The target is a DUF2513 domain-containing protein from Rhodobacterales.

Target sequence: MKRDDDYIRRMLLALELADDPYLAASQETNSMSASEVKKNYHIALLCDAGFMKRHSETRFRMTNQGHDYVLSIEDDGVWDQTKKSAAQVGGVALGLMKDIALGYVKQKLVGLGIPVE

Starting binder: LKELLKRIYRELAKKYGIDDDMYVAIVDSQLQYALRFVETEEDVEREARRLERFLERFKRRVQ

The two are predicted to dock like this:
């Protein structure tokens, strides 16, 4: 199953909006739906990247690194540009996605007349 | 009343255009939490309003 970066963005944005800071993984059974398999796989990928952390057997939380990633990709325009840049080289690690996104956030701030380094 | 809340959650997700992948990813966890505490019709109304407010904010944030 290929990493779905739009799915990750939507999941993390939603987790920030929820009152419950924990995301429950789907139960691992022989009858898991495709959507349940996708959810658990992406939770695992986010844990590998340091953006989520296991809290208990089935519950996960977003790390501060995950929140920082969400901040960098929150703007739709920034996200579209970040995806286009990553696609030019066939995809990139999530850490590099954040760095690319921050570059576009800085451009946007400059366009608004806000000093950045 | 639990079955009613489950139906309302599915209907609200459909109303806001939440596909099956996103329902499983972002709605199902909230439903399982809410089901632990629903005992009255007032509880159902409260949880339904909470989800709808969440879905409204989610759609605005990713749009």
């Amino acid at each position: 199953m290929k990493r779905d970066d739009d799915y990750i963005r939507r999941m993390l944005l939603a987790l920030e909006l929820a009152d419950d800071p924990y995301l429950a993984a789907s139960q691992e059974t022989n009858s898991m739906s495709a959507s349940e398999v996708k959810k658990n796989y992406h939770i695992a990928l986010l844990c590998d990247a340091g953006f989520m952390k296991r809290h208990s057997e089935t519950r996960f939380r977003m790390t501060n690194q995950g929140h920082d990633y969400v901040l960098s990709i929150e703007d739709d325009g920034v996200w579209d540009q970040t995806k286009k840049s990553a696609a030019q080289v066939g995809g990139v690690a999530l850490g590099l996605m954040k760095d690319i996104a921050l570059g576009y956030v800085k451009q946007k701030l400059v366009g608004l007349g806000i000093p950045v380094e | 009343l639990k079955e009613l809340l489950k139906r309302i959650y599915r209907e609200l997700a459909k109303k806001y255009g939440i596909d099956d992948d996103m329902y499983v990813a972002i709605v199902d966890s909230q439903l399982q939490y809410a089901l632990r505490f629903v005992e009255t019709e007032e509880d159902v109304e409260r949880e339904a309003r909470r989800l709808e407010r969440f879905l409204e904010r989610f759609k605005r944030r990713v749009q």

The site combines a helical stretch of the target, from Y7 to L17, with the loop that follows it and nearby helical residues such as S35, K38, K39 and E74. It offers a nonpolar patch around L13, A14 and L17, bordered by charged side chains. The 63-residue minibinder meets it with its second and third helices. Every structure and every effect on binding described here comes from computation, not experiment.

Each candidate carries one mutation and is compared with the baseline, the best design so far.

## Candidate 1: R50->A

R50->A leaves predicted affinity about the same. In the binder's third helix, R50 only grazes target D19, and alanine makes no lasting contact. Binder R57 also loses its hydrogen bond to the backbone of target L17. Neither interaction appears to matter much, and the baseline stays.

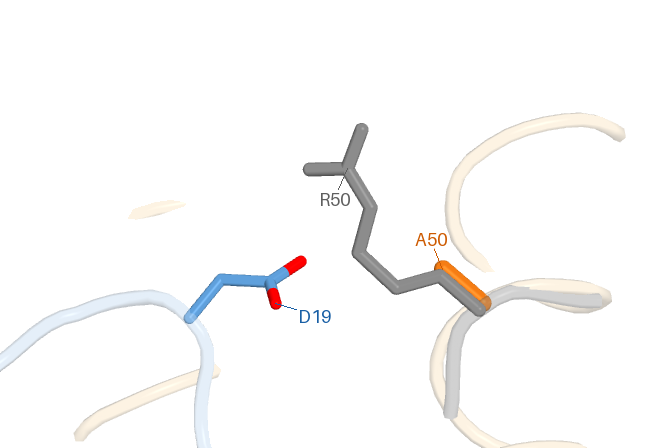
R50->A beside target D19, with the old side chain in gray, the new one in orange and target residues in blue. Here and below, any dashes link polar atoms that lie close in one sampled model; the description keeps to bonds found in a majority of the models.

## Candidate 2: F58->Q

F58->Q is expected to give a weaker binder. The third-helix phenylalanine rests against target R10, A14 and L17. Glutamine keeps A14 and L17 but loses R10, and binder R57 slips off target L17. New contacts, including a salt bridge from binder D19 to target R10, do not compensate. A polar amide is probably a poor cover for this greasy surface, so F58 stays.

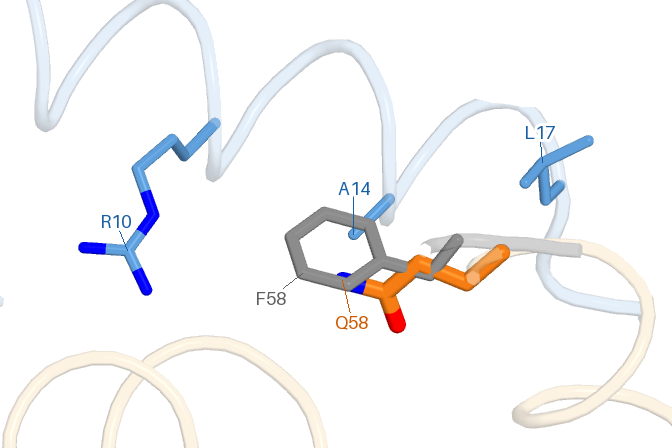
F58->Q with target R10, A14 and L17.

## Candidate 3: F54->I

The calculation disfavors F54->I. One helical turn before F58, binder F54 covers target A14, L17 and A18. Isoleucine no longer reaches A14, and binder F58 loses target L17. Binder R36 also comes near the like-charged target R59. Isoleucine is still hydrophobic, so the ring's size and shape seem to matter, and F54 is retained.

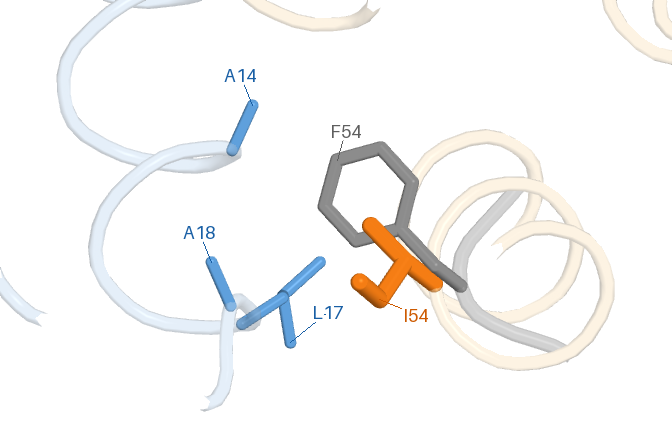
F54->I with target A14, L17 and A18.

## Candidate 4: S29->W

With S29->W, the design is predicted to bind more tightly. The second-helix serine makes a hydrogen bond to the backbone of target A24. Tryptophan gives that up and spreads across target L15, A18, D20, Y22 and L23, while binder R61 gains contact with target E16. Burying a broad ring against the helix end and loop likely outweighs the lost bond. This becomes the baseline.

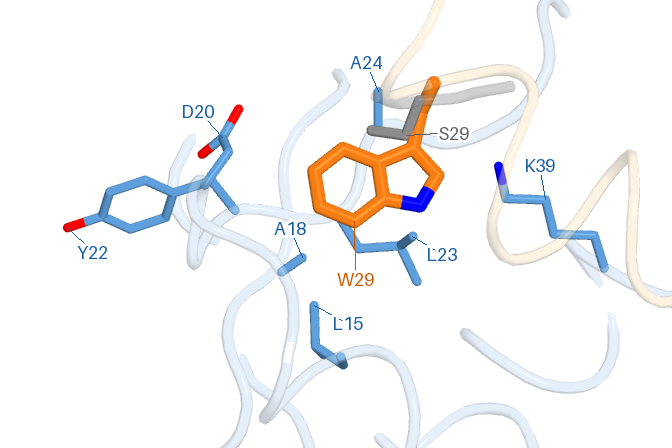
S29->W with target L15, A18, D20, Y22, L23, A24 and K39.

## Candidate 5: W29->N

Predicted affinity falls with W29->N. Asparagine hydrogen-bonds to the backbone of target Y22 and A24 and touches L23 and A24, but abandons L15, A18 and D20. As with serine, backbone bonds seem a poor substitute for broad packing, so W29 remains.

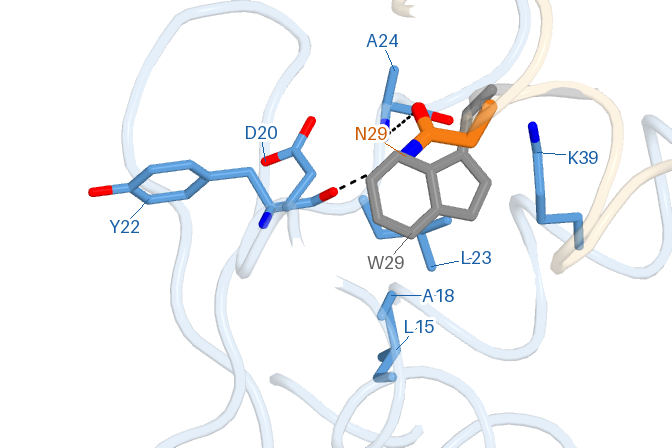
W29->N with target L15, A18, D20, Y22, L23, A24 and K39.

## Candidate 6: Q30->E

Q30->E is disfavored by the calculation and is dropped. Both side chains merely brush target A18. The difference shows next door, where binder W29 loses target L15, Y22 and L23 and picks up A24. The added negative charge, close to a loop bearing target D19 and D20, may unsettle the tryptophan's fit.

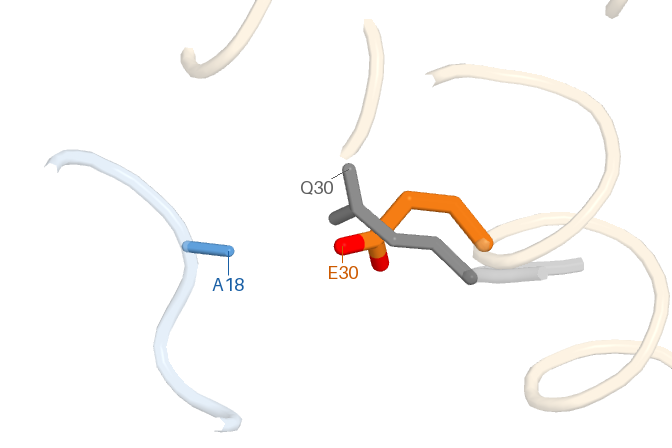
Q30->E beside target A18.

## Candidate 7: V62->A

V62->A makes little difference to predicted binding. Near the binder's C-terminus, valine lightly touches target R9, R10, L13 and D76, and alanine keeps similarly faint contact with all but R10. This edge position appears not to need the extra bulk. The baseline is unchanged.

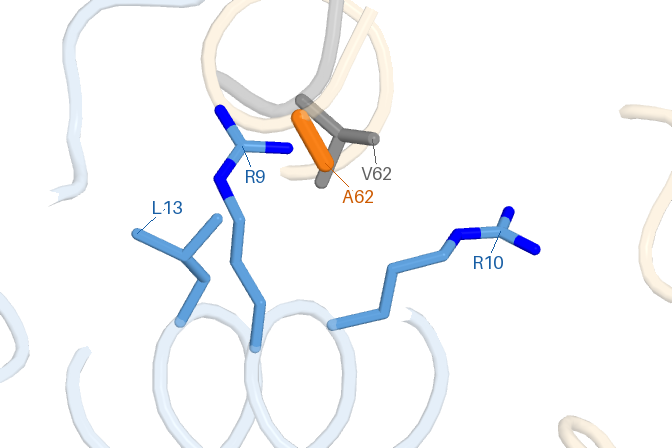
V62->A with target R9, R10 and L13.

## Candidate 8: R61->F

The calculation rates R61->F about level with the baseline. In the third helix, arginine lies along target L13, E16 and L17, hydrogen-bonds to the L13 backbone and forms salt bridges with E16 and E74. Phenylalanine packs against target L13 and E74, with a backbone hydrogen bond to R10. Elsewhere, binder D21 loses its packing on target Y7 and K38, while binder W29 and Q30 gain contacts. The salt bridges are apparently replaceable, but without a gain R61 stays.

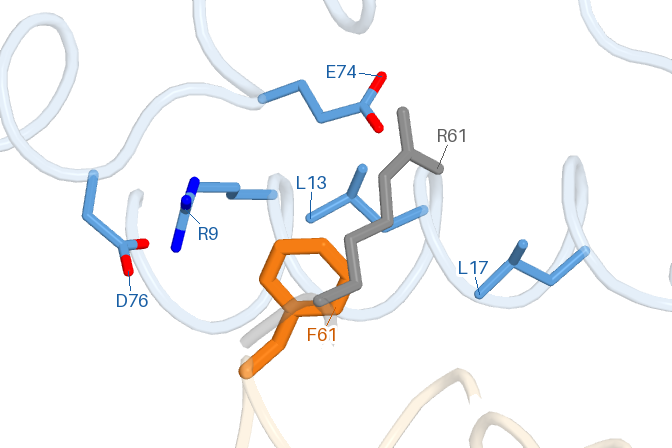
R61->F with target R9, L13, L17, E74 and D76, the old binder laid onto the new pose.

## Candidate 9: R61->H

R61->H is predicted to bind more weakly and is set aside. Histidine touches target L17 and hydrogen-bonds to E74, but loses L13 and the salt bridges. Since phenylalanine also lacks those bridges, charge alone cannot explain the result. Perhaps this smaller, polar ring replaces neither arginine's reach nor phenylalanine's hydrophobic face.

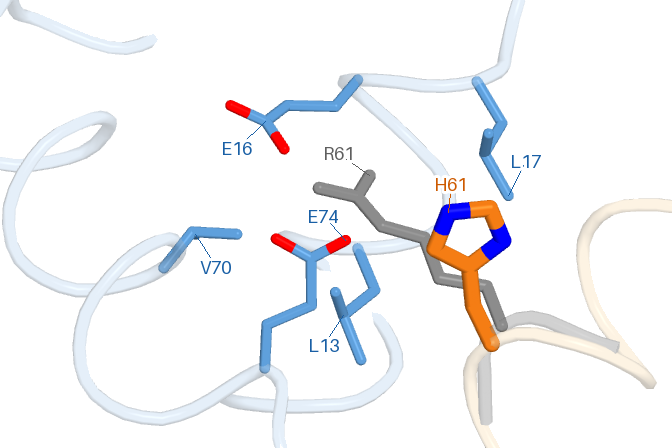
R61->H with target L13, E16, L17, V70 and E74.

## Candidate 10: R50->K

Predicted affinity holds steady with R50->K. In the current baseline, binder R50 forms a salt bridge with target D19, whereas lysine finds no steady partner. Together with the alanine result, this suggests the ion pair contributes little. R50 stays.

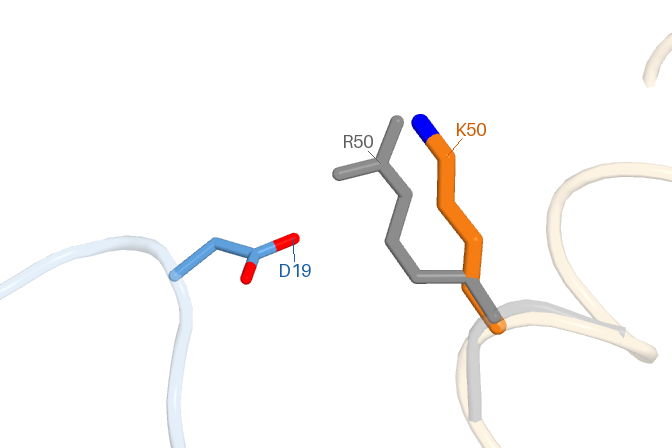
R50->K beside target D19.

## Candidate 11: L1->M

L1->M is favored by the calculation and becomes the baseline. Neither residue at the binder's N-terminus makes steady contact with the target, so the contacts do not explain the gain.

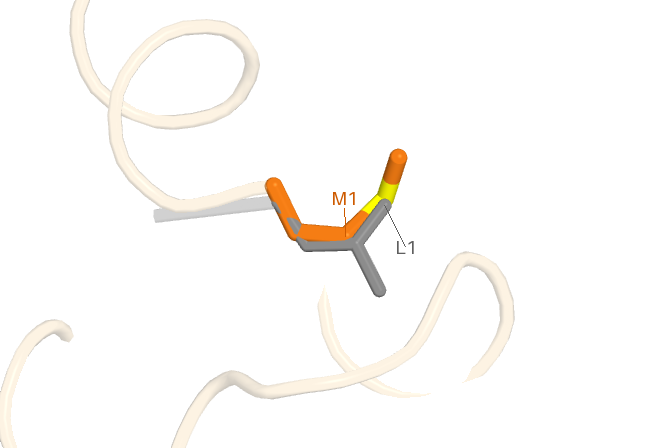
L1->M, with no target residue close enough to draw.

## Candidate 12: W29->N

On the M1 baseline, W29->N is again expected to make a weaker binder. Tryptophan's broad contact with target L15, A18, D20, Y22 and L23 shrinks to glancing touches on Y22, L23 and A24, this time without backbone hydrogen bonds. The repeat supports a need for bulk here, and W29 is kept.

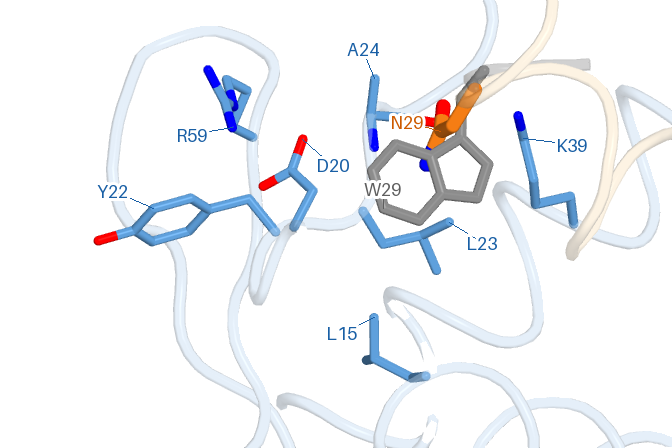
W29->N with target L15, D20, Y22, L23, A24, K39 and R59.

## Candidate 13: R61->Q

R61->Q lowers predicted affinity. Glutamine retains target L13 and hydrogen-bonds to E74, but loses E16, L17 and the salt bridges, while binder W29 comes off target Y22. Touching L13 is evidently not enough. As with histidine, a neutral polar group seems to offer less than either a long cation or a hydrophobic ring. R61 remains.

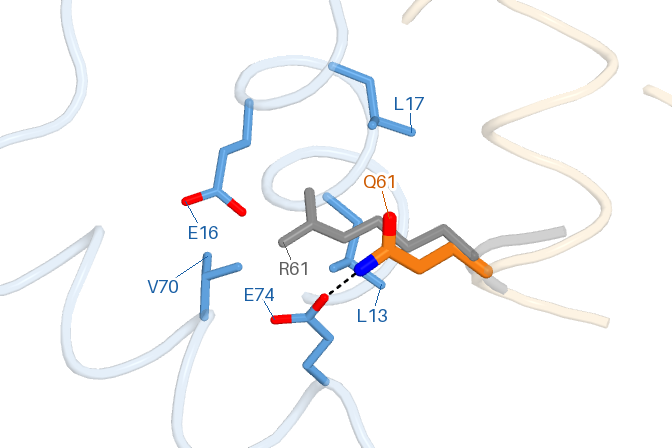
R61->Q with target L13, E16, L17, V70 and E74.

## Candidate 14: Q30->E

Repeated on the M1 baseline, Q30->E is predicted to weaken binding. Glutamate loses even glutamine's faint touch on target A18, and binder W29 trades target A18, Y22 and L23 for A24. The tryptophan is disturbed in both attempts, which points to an indirect cost. Q30 stays.

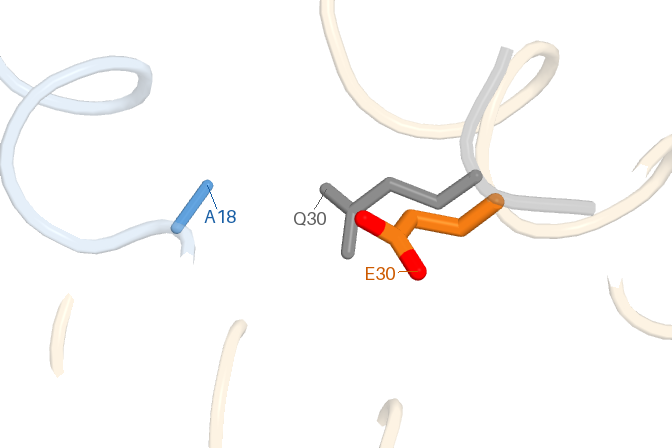
Q30->E near target A18.

## Candidate 15: A25->D

Predicted affinity drops sharply with A25->D, and it is discarded. The second-helix alanine sits against target Y7. With aspartate, the calculation cannot place the binder reliably, so there are no new contacts to read. A plausible cause is that a larger, charged group is forced into a snug spot where it would have to shed water.

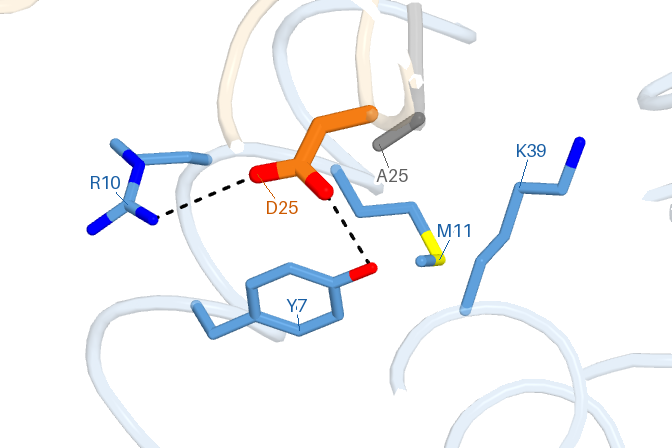
A25->D with target Y7, R10, M11 and K39.

## Candidate 16: G17->E

G17->E is neutral in the calculation. This binder loop position has no steady target contact as either glycine or glutamate, which probably explains why it accepts a charge. The baseline stands.

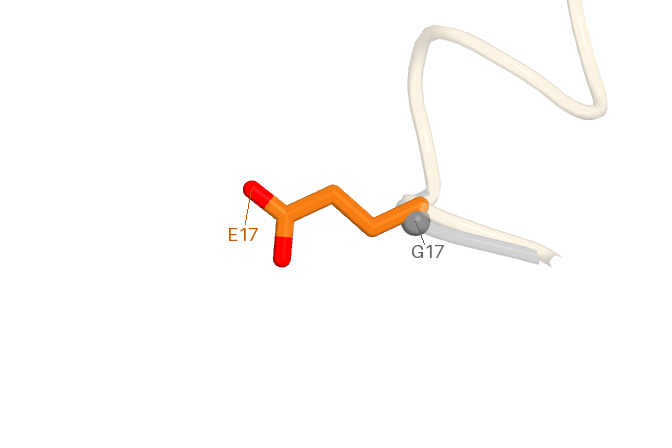
G17->E, with no target residue near enough to show.

## Candidate 17: E45->A

With E45->A, the design is expected to bind about as well as before. The position lies in the binder's third helix, but neither side chain engages the target. The mutation is not carried forward.

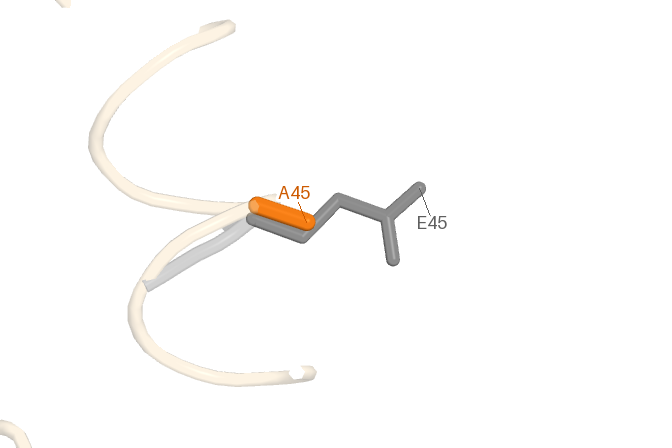
E45->A, with no target residue within drawing distance.

## Candidate 18: M22->K

M22->K is expected to give a much weaker binder. The second-helix methionine packs against target Y7 and R10. Lysine keeps R10, adding a backbone hydrogen bond to it, but loses Y7. Binder D21 also loses its packing on target Y7 and K38 and its hydrogen bond to S35, while binder Y23, A25 and I26 find new partners. A positive charge beside target R10, in place of a nonpolar chain, likely pushes this helix out of position. M22 is kept.

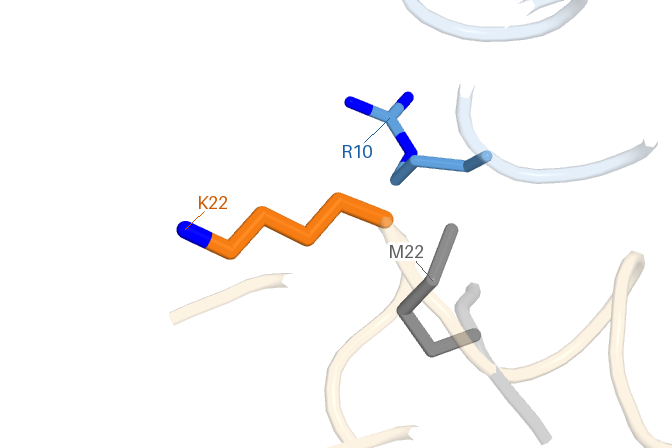
M22->K with target R10, the old binder laid onto the new pose.

## The final design

The best design is candidate 11, which carries S29->W and L1->M. It is predicted to bind more tightly than the start, with a confidently modelled interface.

Final sequence: MKELLKRIYRELAKKYGIDDDMYVAIVDWQLQYALRFVETEEDVEREARRLERFLERFKRRVQ

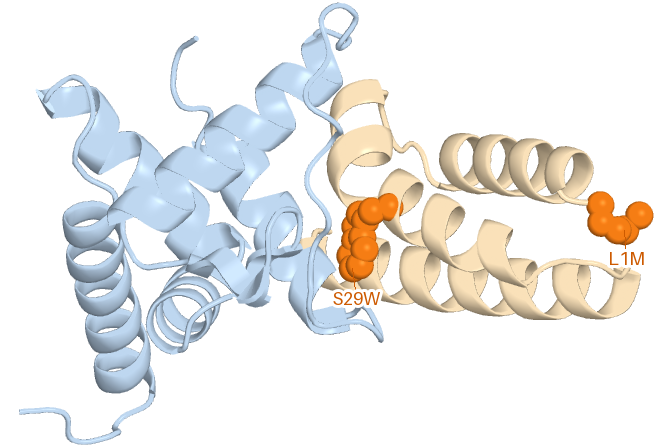
The final complex, with the target in pale blue, the binder in pale orange and the side chains that differ from the start as orange spheres.

## What this target wants

The predictions favor nonpolar packing from both interface helices. On the binder's second helix, they favor methionine at 22 and a small alanine at 25 against target Y7, plus a broad tryptophan at 29 against target L15 and the following loop. On the third, they favor phenylalanines at 54 and 58 over the patch around target A14 and L17. Binder position 61, by target L13 and E74, accepts arginine or phenylalanine. Binder D21, V24 and I26 also make contacts, but their preferences are untested.

The calculation is most strongly against lysine at binder position 22 and aspartate at 25. It also argues against small polar residues at 29, glutamate at 30, isoleucine at 54, glutamine at 58, and histidine or glutamine at 61. Binder positions 17, 45, 50 and 62 tolerate the substitutions tried, and methionine at 1 is favored for no visible reason.